Nanobody substitutions against a DUF3263 domain-containing protein

The site on this target, a DUF3263 domain-containing protein from Antrihabitans, mixed aromatic and aliphatic side chains with acids and arginines across helices and loops. A binder had to cover the greasy parts without burying a charge that lacked a partner.

Target sequence: MKNPENTSRLMLDFACSWRRFGGGPDEDIMVRFGLTAPEYFSRLEGIVKAGHHNLDEQTATEILKVCRRRLWTYRTGHDSLRAPA

Starting nanobody (VHH): QVQLVESGGGLVQPGGSLRLSCAASGFTGTPTLMGWYRQAPGKQRELVARFSSAGYTGYADSVKGRFTISGDNAKNTVYLQMNSLKPEDTAVYYCNAEQRVSSGTYSYRDYWGQGTQVTVSS

Backbone model:
Amino acid sequence: MKNPENTSRLMLDFACSWRRFGGGPDEDIMVRFGLTAPEYFSRLEGIVKAGHHNLDEQTATEILKVCRRRLWTYRTGHDSLRAPA
Amino acid sequence: QVQLVESGGGLVQPGGSLRLSCAASGFTGTPTLMGWYRQAPGKQRELVARFSSAGYTGYADSVKGRFTISGDNAKNTVYLQMNSLKPEDTAVYYCNAEQRVSSGTYSYRDYWGQGTQVTVSS
């Protein structure tokens, strides 16, 4: 089985690649991580807020913005992929 | 010194086509992402299309089906084929490249070209 730290690194790699484009498609998240999008973004937000990451401040801020926007969408039913700045 | 040089812009009638090129030079490694953004007067710069080193492509909804991004990794060049152009596509088009600048942290630097004007007018 995969190392949990390696899983977190893969999540951060993916998050960094998609941080400026809405955070990534739900389908890709399921294929890569075996997680629903709400679960993925909840875990990702936790990783970034805990500070146990190698993200610079700007990159961390961008990822948190994506997490919050995506998680809000699931609570409200809106599609946030069409609203990112 | 990193440079991105766009070419291929111009004046075209509605329904026409243009092909933009962006040649990258001076990079010490492969950009993690290259893409095209555009900015019309008085508007915010917006994503048009992106091409990642991981093989993903993405398009703004307004250009899907009309624009195609492609790349030639051997030449460090990306292309934007723009078909069925509309007056709403009129903008300065900017090439962007993103490069990771640290092996120890997720730290990225954006590079931008000077832009190339695309004008779609009857």

Numbering runs sequentially along each chain and follows no antibody scheme. All structures and outcomes were computational, with a predicted interface score standing in for an assay.

In the starting model, the nanobody's L33 (CDR1) and R50 (CDR2) lay against target F21, and its Y56 (CDR2) against target W18. CDR3 supplied the rest: E98 and D110 formed salt bridges with target R19 and R20, while Y106, S107 and Y108 covered the surface around target C16, R19 and D56. Each step substituted nanobody residues in the incumbent, the best design so far, and was compared with it.

Step 1. L33->N and S107->A changed a leucine that touched target F21 and a serine that hydrogen-bonded to target D56. Computed binding fell sharply, and the start remained the incumbent. The variant could not be placed with confidence. Alanine lacks the hydroxyl to pair with an aspartate, a plausible cost, although the two substitutions were not separated.

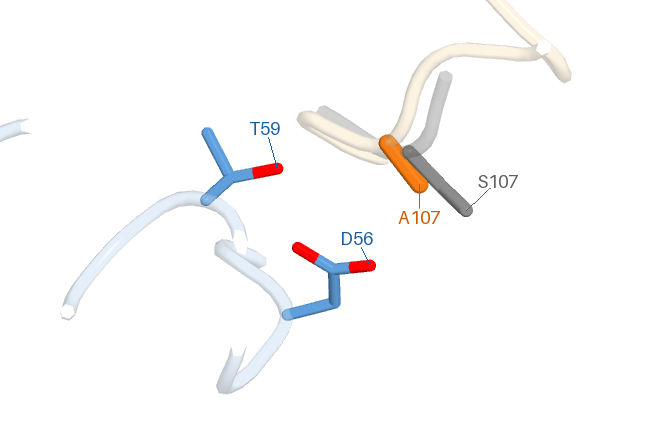
S107->A beside target D56 and T59, with the old side chain gray, the new one orange and target residues blue. Only one of the repeated predictions is pictured each time, with dashes for its possible hydrogen bonds; a bond that most other predictions lack is treated as absent in the text.

Step 2. L33->Y and R50->K altered two contacts with target F21, and D110->N altered the partner of target R20. Y106->N replaced a tyrosine that lay against target L12, D13, C16, N54 and L55 and hydrogen-bonded to D13. The variant was far inferior by the score and was dropped. No reliable pose emerged; losing either the broad ring or the salt bridge could have been responsible.

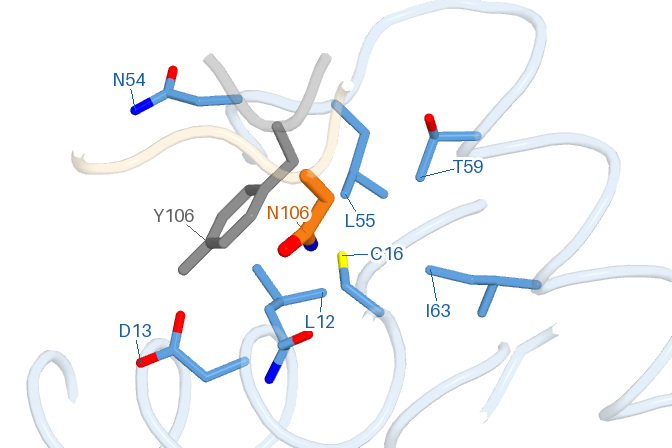
Y106->N, overlaid on the earlier pose, among target L12, D13, C16, N54 and L55.

Step 3. G29->S, L33->F, T57->A and T105->S came together. Of the old residues, L33 rested on target F21, T105 grazed target N54, and the others had no steady contact. Computed binding went down steeply, leaving the incumbent unchanged. The model gave no dependable complex. A ring at 33 may have crowded F21, but it was not tested alone.

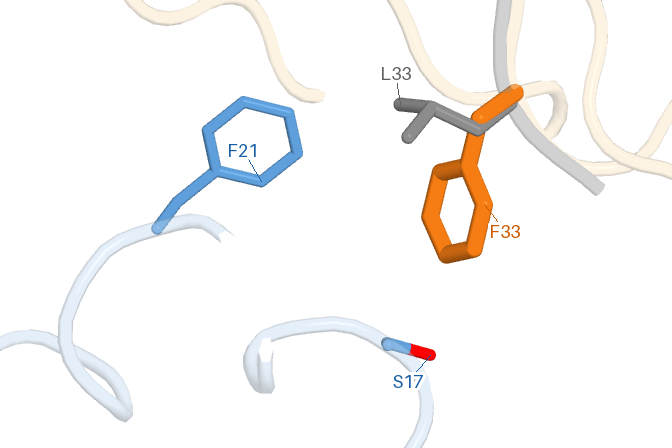
L33->F, overlaid on the earlier pose, near target S17 and F21.

Step 4. G29->S, L33->F and T105->S were repeated, now with A54->G at a CDR2 position lacking steady target contact. By the score this set was much inferior and was discarded. Its placement was again uncertain. Suspicion fell on the three shared substitutions, particularly the one facing target F21, without singling any out.

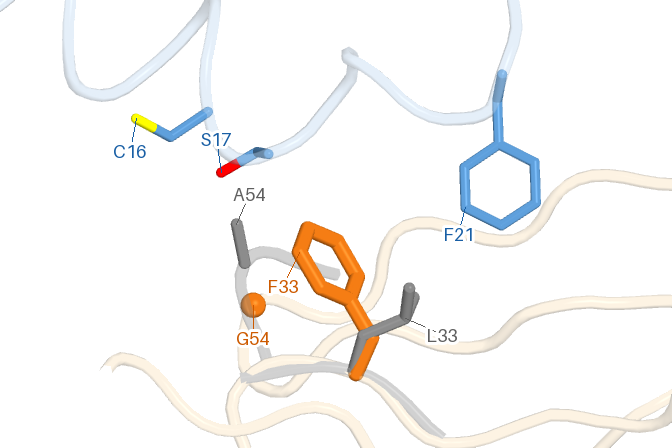
L33->F and A54->G, overlaid on the earlier pose, with target C16, S17 and F21.

Step 5. T105->S and Y106->F took a methyl from the residue grazing target N54 and a hydroxyl from the ring bonded to target D13. A large drop in computed binding followed, and neither was kept. No confident pose was found. Phenylalanine cannot donate a side-chain hydrogen bond, so D13 may have lost its partner, though T105->S could also have contributed.

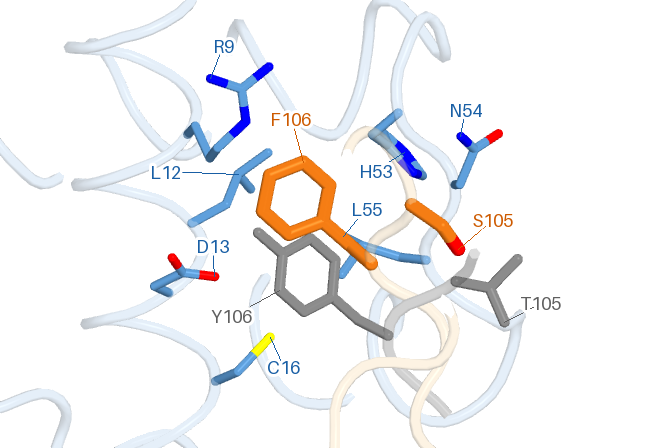
Y106->F and T105->S with target L12, D13, C16, N54 and L55.

Step 6. L33->M, Y56->S and Y106->M replaced residues lying on target F21, W18 and the patch around C16, respectively, while R100->W changed one with no steady contact. The result was far inferior by the score, so the start stayed. The complex was not reliably modelled. Removing two interface tyrosines at once probably gave up too much flat packing surface.

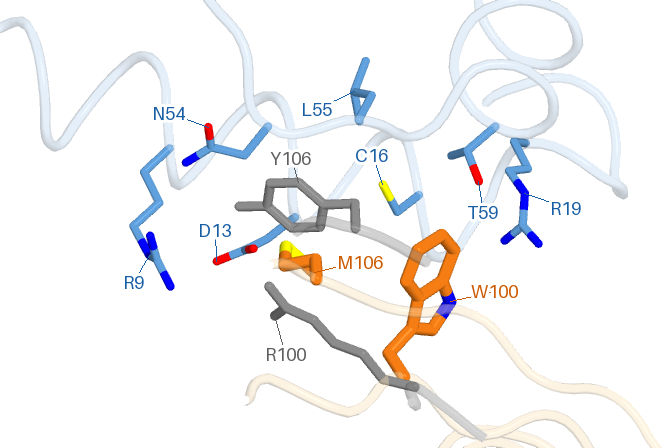
Y106->M and R100->W, overlaid on the earlier pose, with target D13, C16, R19 and L55.

Step 7. L33->S shortened the residue against target F21, and R109->K changed a CDR3 residue without steady contact. Computed binding went up, and this became the incumbent. S33 still touched F21, K109 made no steady contact, and the nanobody's D110 gained a hydrogen bond to target Q58. The smaller serine may have let F21 settle better, but the gain belonged to the pair.

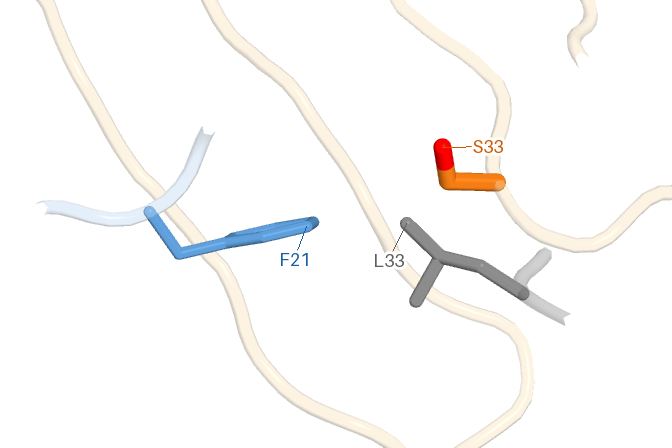
L33->S beside target F21.

Step 8. G58->I added a side chain in CDR2 where glycine had only brushed target F21. The variant was superior by the score and was carried forward. I58 packed against the F21 ring. As the sole change it earned the credit, probably by covering surface that glycine left open.

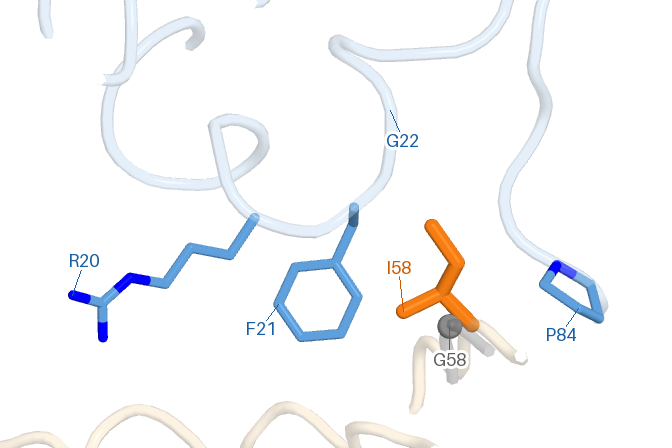
G58->I with target R20, F21, G22 and P84.

Step 9. E98->Y replaced a glutamate that by now formed salt bridges with both target R19 and R20. Computed binding dropped a long way, and E98 stayed. The prediction no longer settled on a pose. Tyrosine can stack against arginine but cannot balance its charge, which suggested that this spot needed an acid.

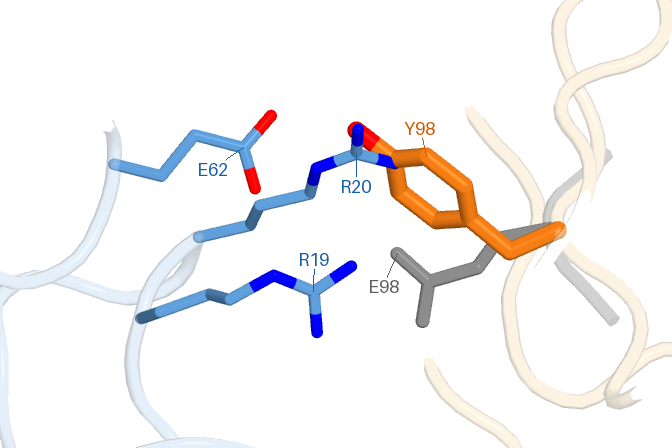
E98->Y, overlaid on the earlier pose, with target R19, R20 and E62.

Step 10. Y56->E changed the CDR2 ring that lay against target W18 and F21. This proved far inferior by the score and was set aside. There was no trustworthy pose to inspect. Glutamate presumably covered the two aromatics poorly and was costly to strip of water.

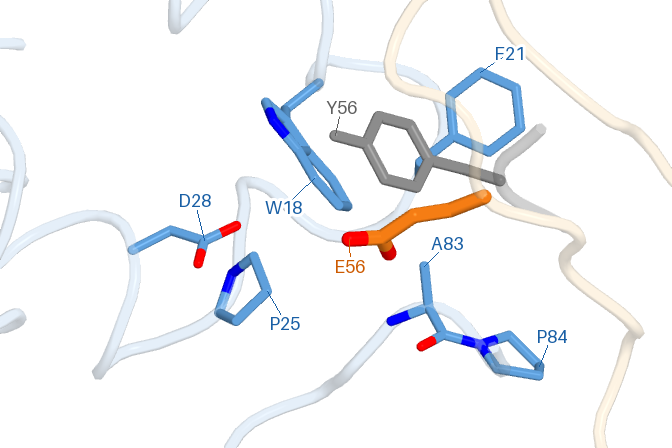
Y56->E, overlaid on the earlier pose, with target W18, F21, P25 and D28.

Step 11. S33->R put a long cation in place of the serine touching target F21. Computed binding went down heavily, so serine was retained. The variant had no confident placement. Arginine may have been too bulky, or may have been repelled by target R20 and the nanobody's own R50.

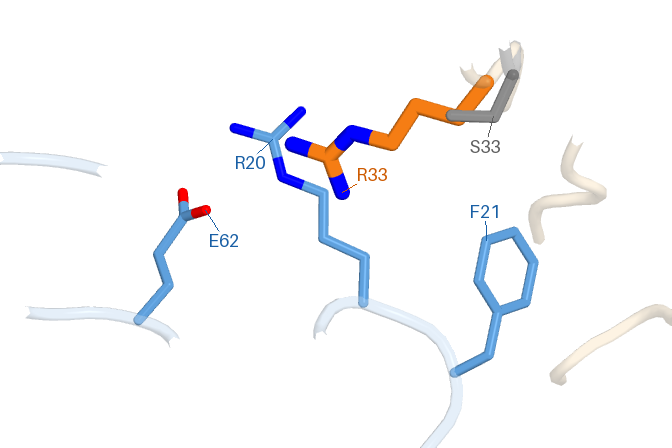
S33->R, overlaid on the earlier pose, with target R20, F21 and E62.

Step 12. S33->L and I58->G restored two starting residues at positions touching target F21, while T32->N and Q99->L changed residues without steady contacts. The score put the variant far below the incumbent, which stood. No firm pose resulted. Undoing parts of both earlier gains probably hurt, but the other two substitutions may have as well.

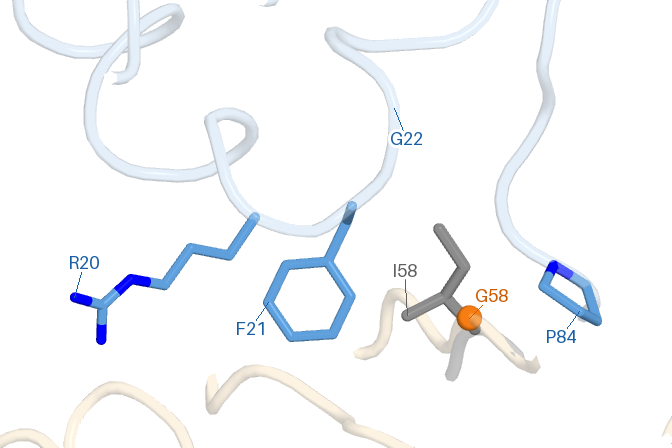
I58->G, overlaid on the earlier pose, with target R20, F21 and G22.

Step 13. R50->F replaced an arginine that lay on target R20 and F21, close to the like charge of R20. T57->D changed a light contact with F21, and T105->S a contact with target N54. Y106->D removed the ring then bonded to target D13 and the R9 backbone. Computed binding fell greatly, and all four were dropped. The pose was unresolved. An aspartate beside D13 was a likely liability, and any benefit of removing the charge at 50 could not be seen.

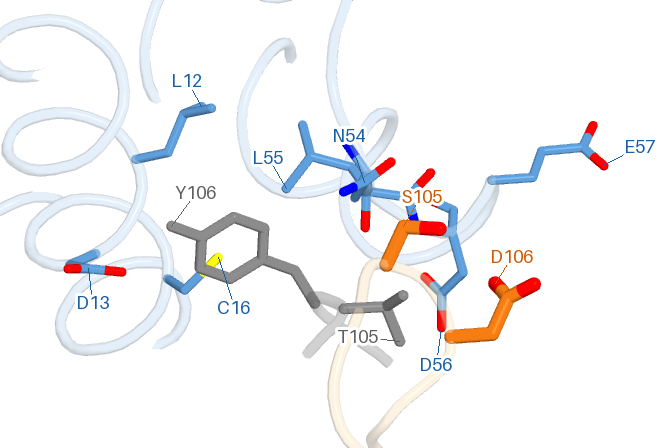
Y106->D and T105->S, overlaid on the earlier pose, with target L12, D13, C16, N54 and L55.

Step 14. I58->E placed an acid where isoleucine packed on target F21. It was markedly inferior by the score, and I58 remained. No convincing complex was predicted. Although target R20 was nearby, a carboxylate against the ring probably cost more than any attraction repaid.

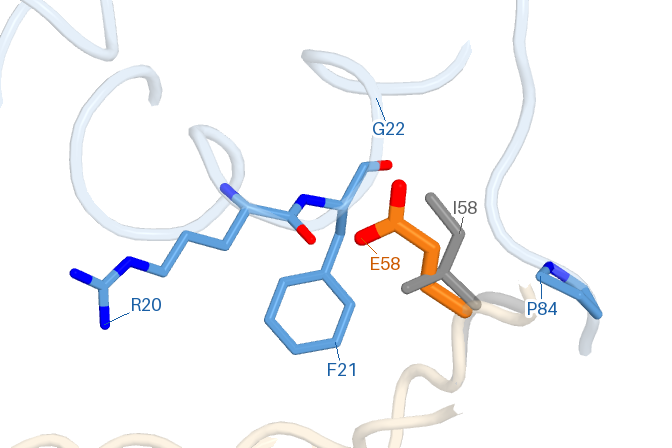
I58->E, overlaid on the earlier pose, with target R20, F21 and G22.

Step 15. T57->A and I58->N changed a slight and a fuller contact with target F21. In CDR3, G104->D and T105->V did the same at target N54. Computed binding rose, and all four entered the incumbent. N58 still packed on F21 and added a hydrogen bond to the target's R20 backbone, while A57 only grazed F21. D104 made a backbone hydrogen bond to N54, and V105 lightly touched target N54, L55 and D56. The nanobody's Y106 regained a backbone hydrogen bond to target T59, and S107 its bond and packing with target D56. Position 58 thus appeared to accept a neutral polar group, though no single substitution could be credited.

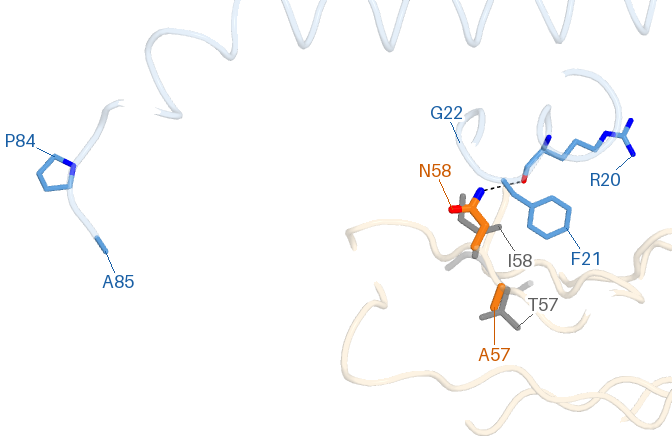
I58->N and T57->A with target R20, F21, G22 and P84.

Step 16. R50->S shortened the residue lying on target R20 and F21, and Y106->H changed the ring spanning the target's L12, D13, C16, N54 and L55. The pair was far inferior by the score and was not kept. S50 touched only F21. H106 preserved the bond to D13 and the backbone bonds but no longer packed on L12 or N54. Lost packing at either position may have outweighed the relief of charge repulsion at R20.

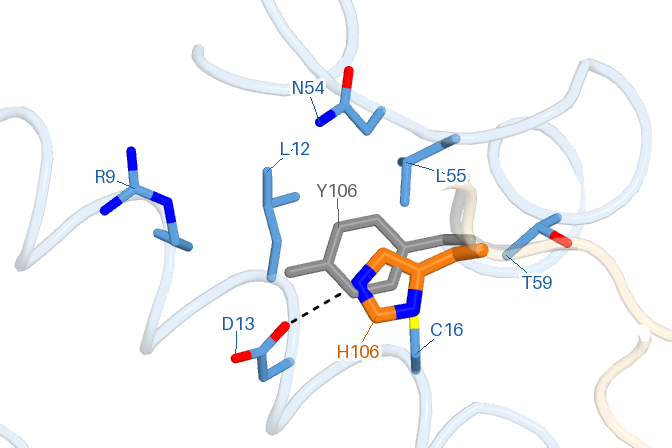
Y106->H with target L12, D13, C16, N54 and L55.

Step 17. Y56->L replaced a ring that covered target W18 and F21 and now hydrogen-bonded to the target's S17 backbone. Y108->M replaced one lying on target C16, R19 and T59. Computed binding went down sharply, and both tyrosines stayed. The model offered no assured pose. Greasy side chains alone apparently did not replace the rings, although their separate costs were unknown.

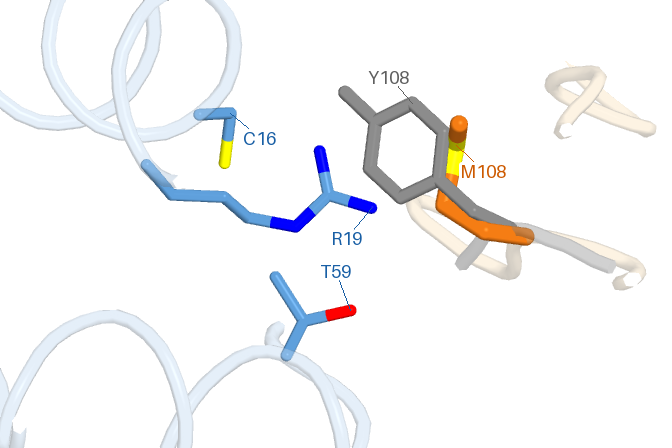
Y108->M, overlaid on the earlier pose, with target C16, R19 and T59.

Step 18. Y106->F, this time alone, removed the hydroxyl from the ring bonded to target D13. By the score it was far inferior, and the incumbent held. No confident pose remained. Since the ring was preserved, the loss pointed to the hydroxyl, most likely through its bond to D13.

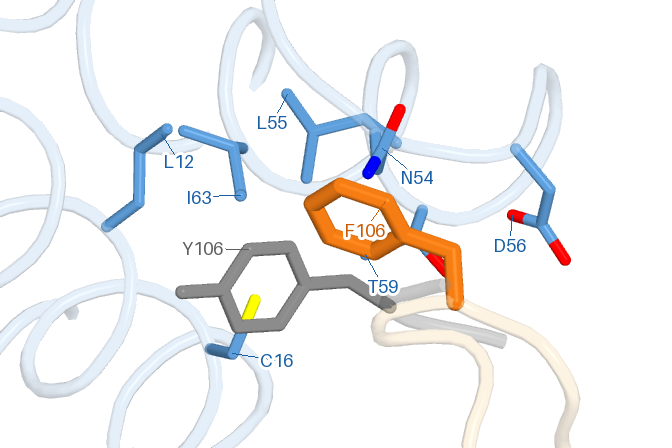
Y106->F, overlaid on the earlier pose, with target L12, C16, N54, L55 and T59.

The design from step 15 was the best overall. It carried L33->S, T57->A, G58->N, G104->D, T105->V and R109->K and was far superior to the start by the score, with a moderately confident predicted interface.

Final sequence: QVQLVESGGGLVQPGGSLRLSCAASGFTGTPTSMGWYRQAPGKQRELVARFSSAGYANYADSVKGRFTISGDNAKNTVYLQMNSLKPEDTAVYYCNAEQRVSSDVYSYKDYWGQGTQVTVSS

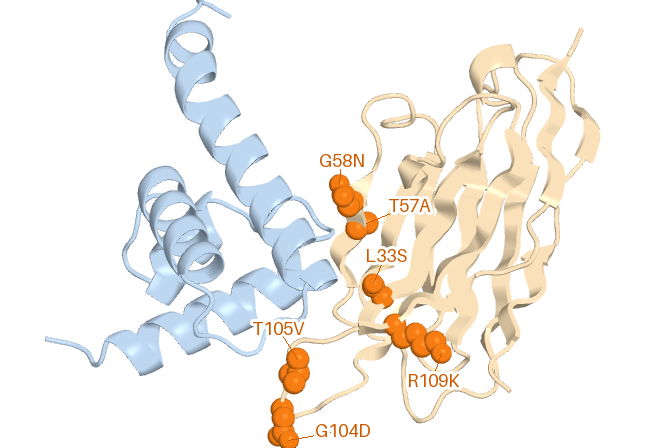
The whole final complex, with the target pale blue, the nanobody pale orange and side chains that differ from the start as orange spheres.

In CDR3, the predictions favored tyrosine at 106, with its ring on target L12, C16 and L55, its hydroxyl available to D13, and its backbone paired with target N54 and D56. They also favored an acid at 98 for target R19 and R20. The nanobody's S107, Y108 and D110 supported this region, though none was tested alone.

Around target W18 and F21, the predictions favored tyrosine at nanobody position 56, a small serine at 33, and a neutral side chain at 58, either isoleucine or, in combination, asparagine. R50 stayed despite its like-charged neighbor, but was never changed alone. The clearest things to avoid were new charges against these target aromatics, loss of the acid at 98, and removal of the hydroxyl at 106.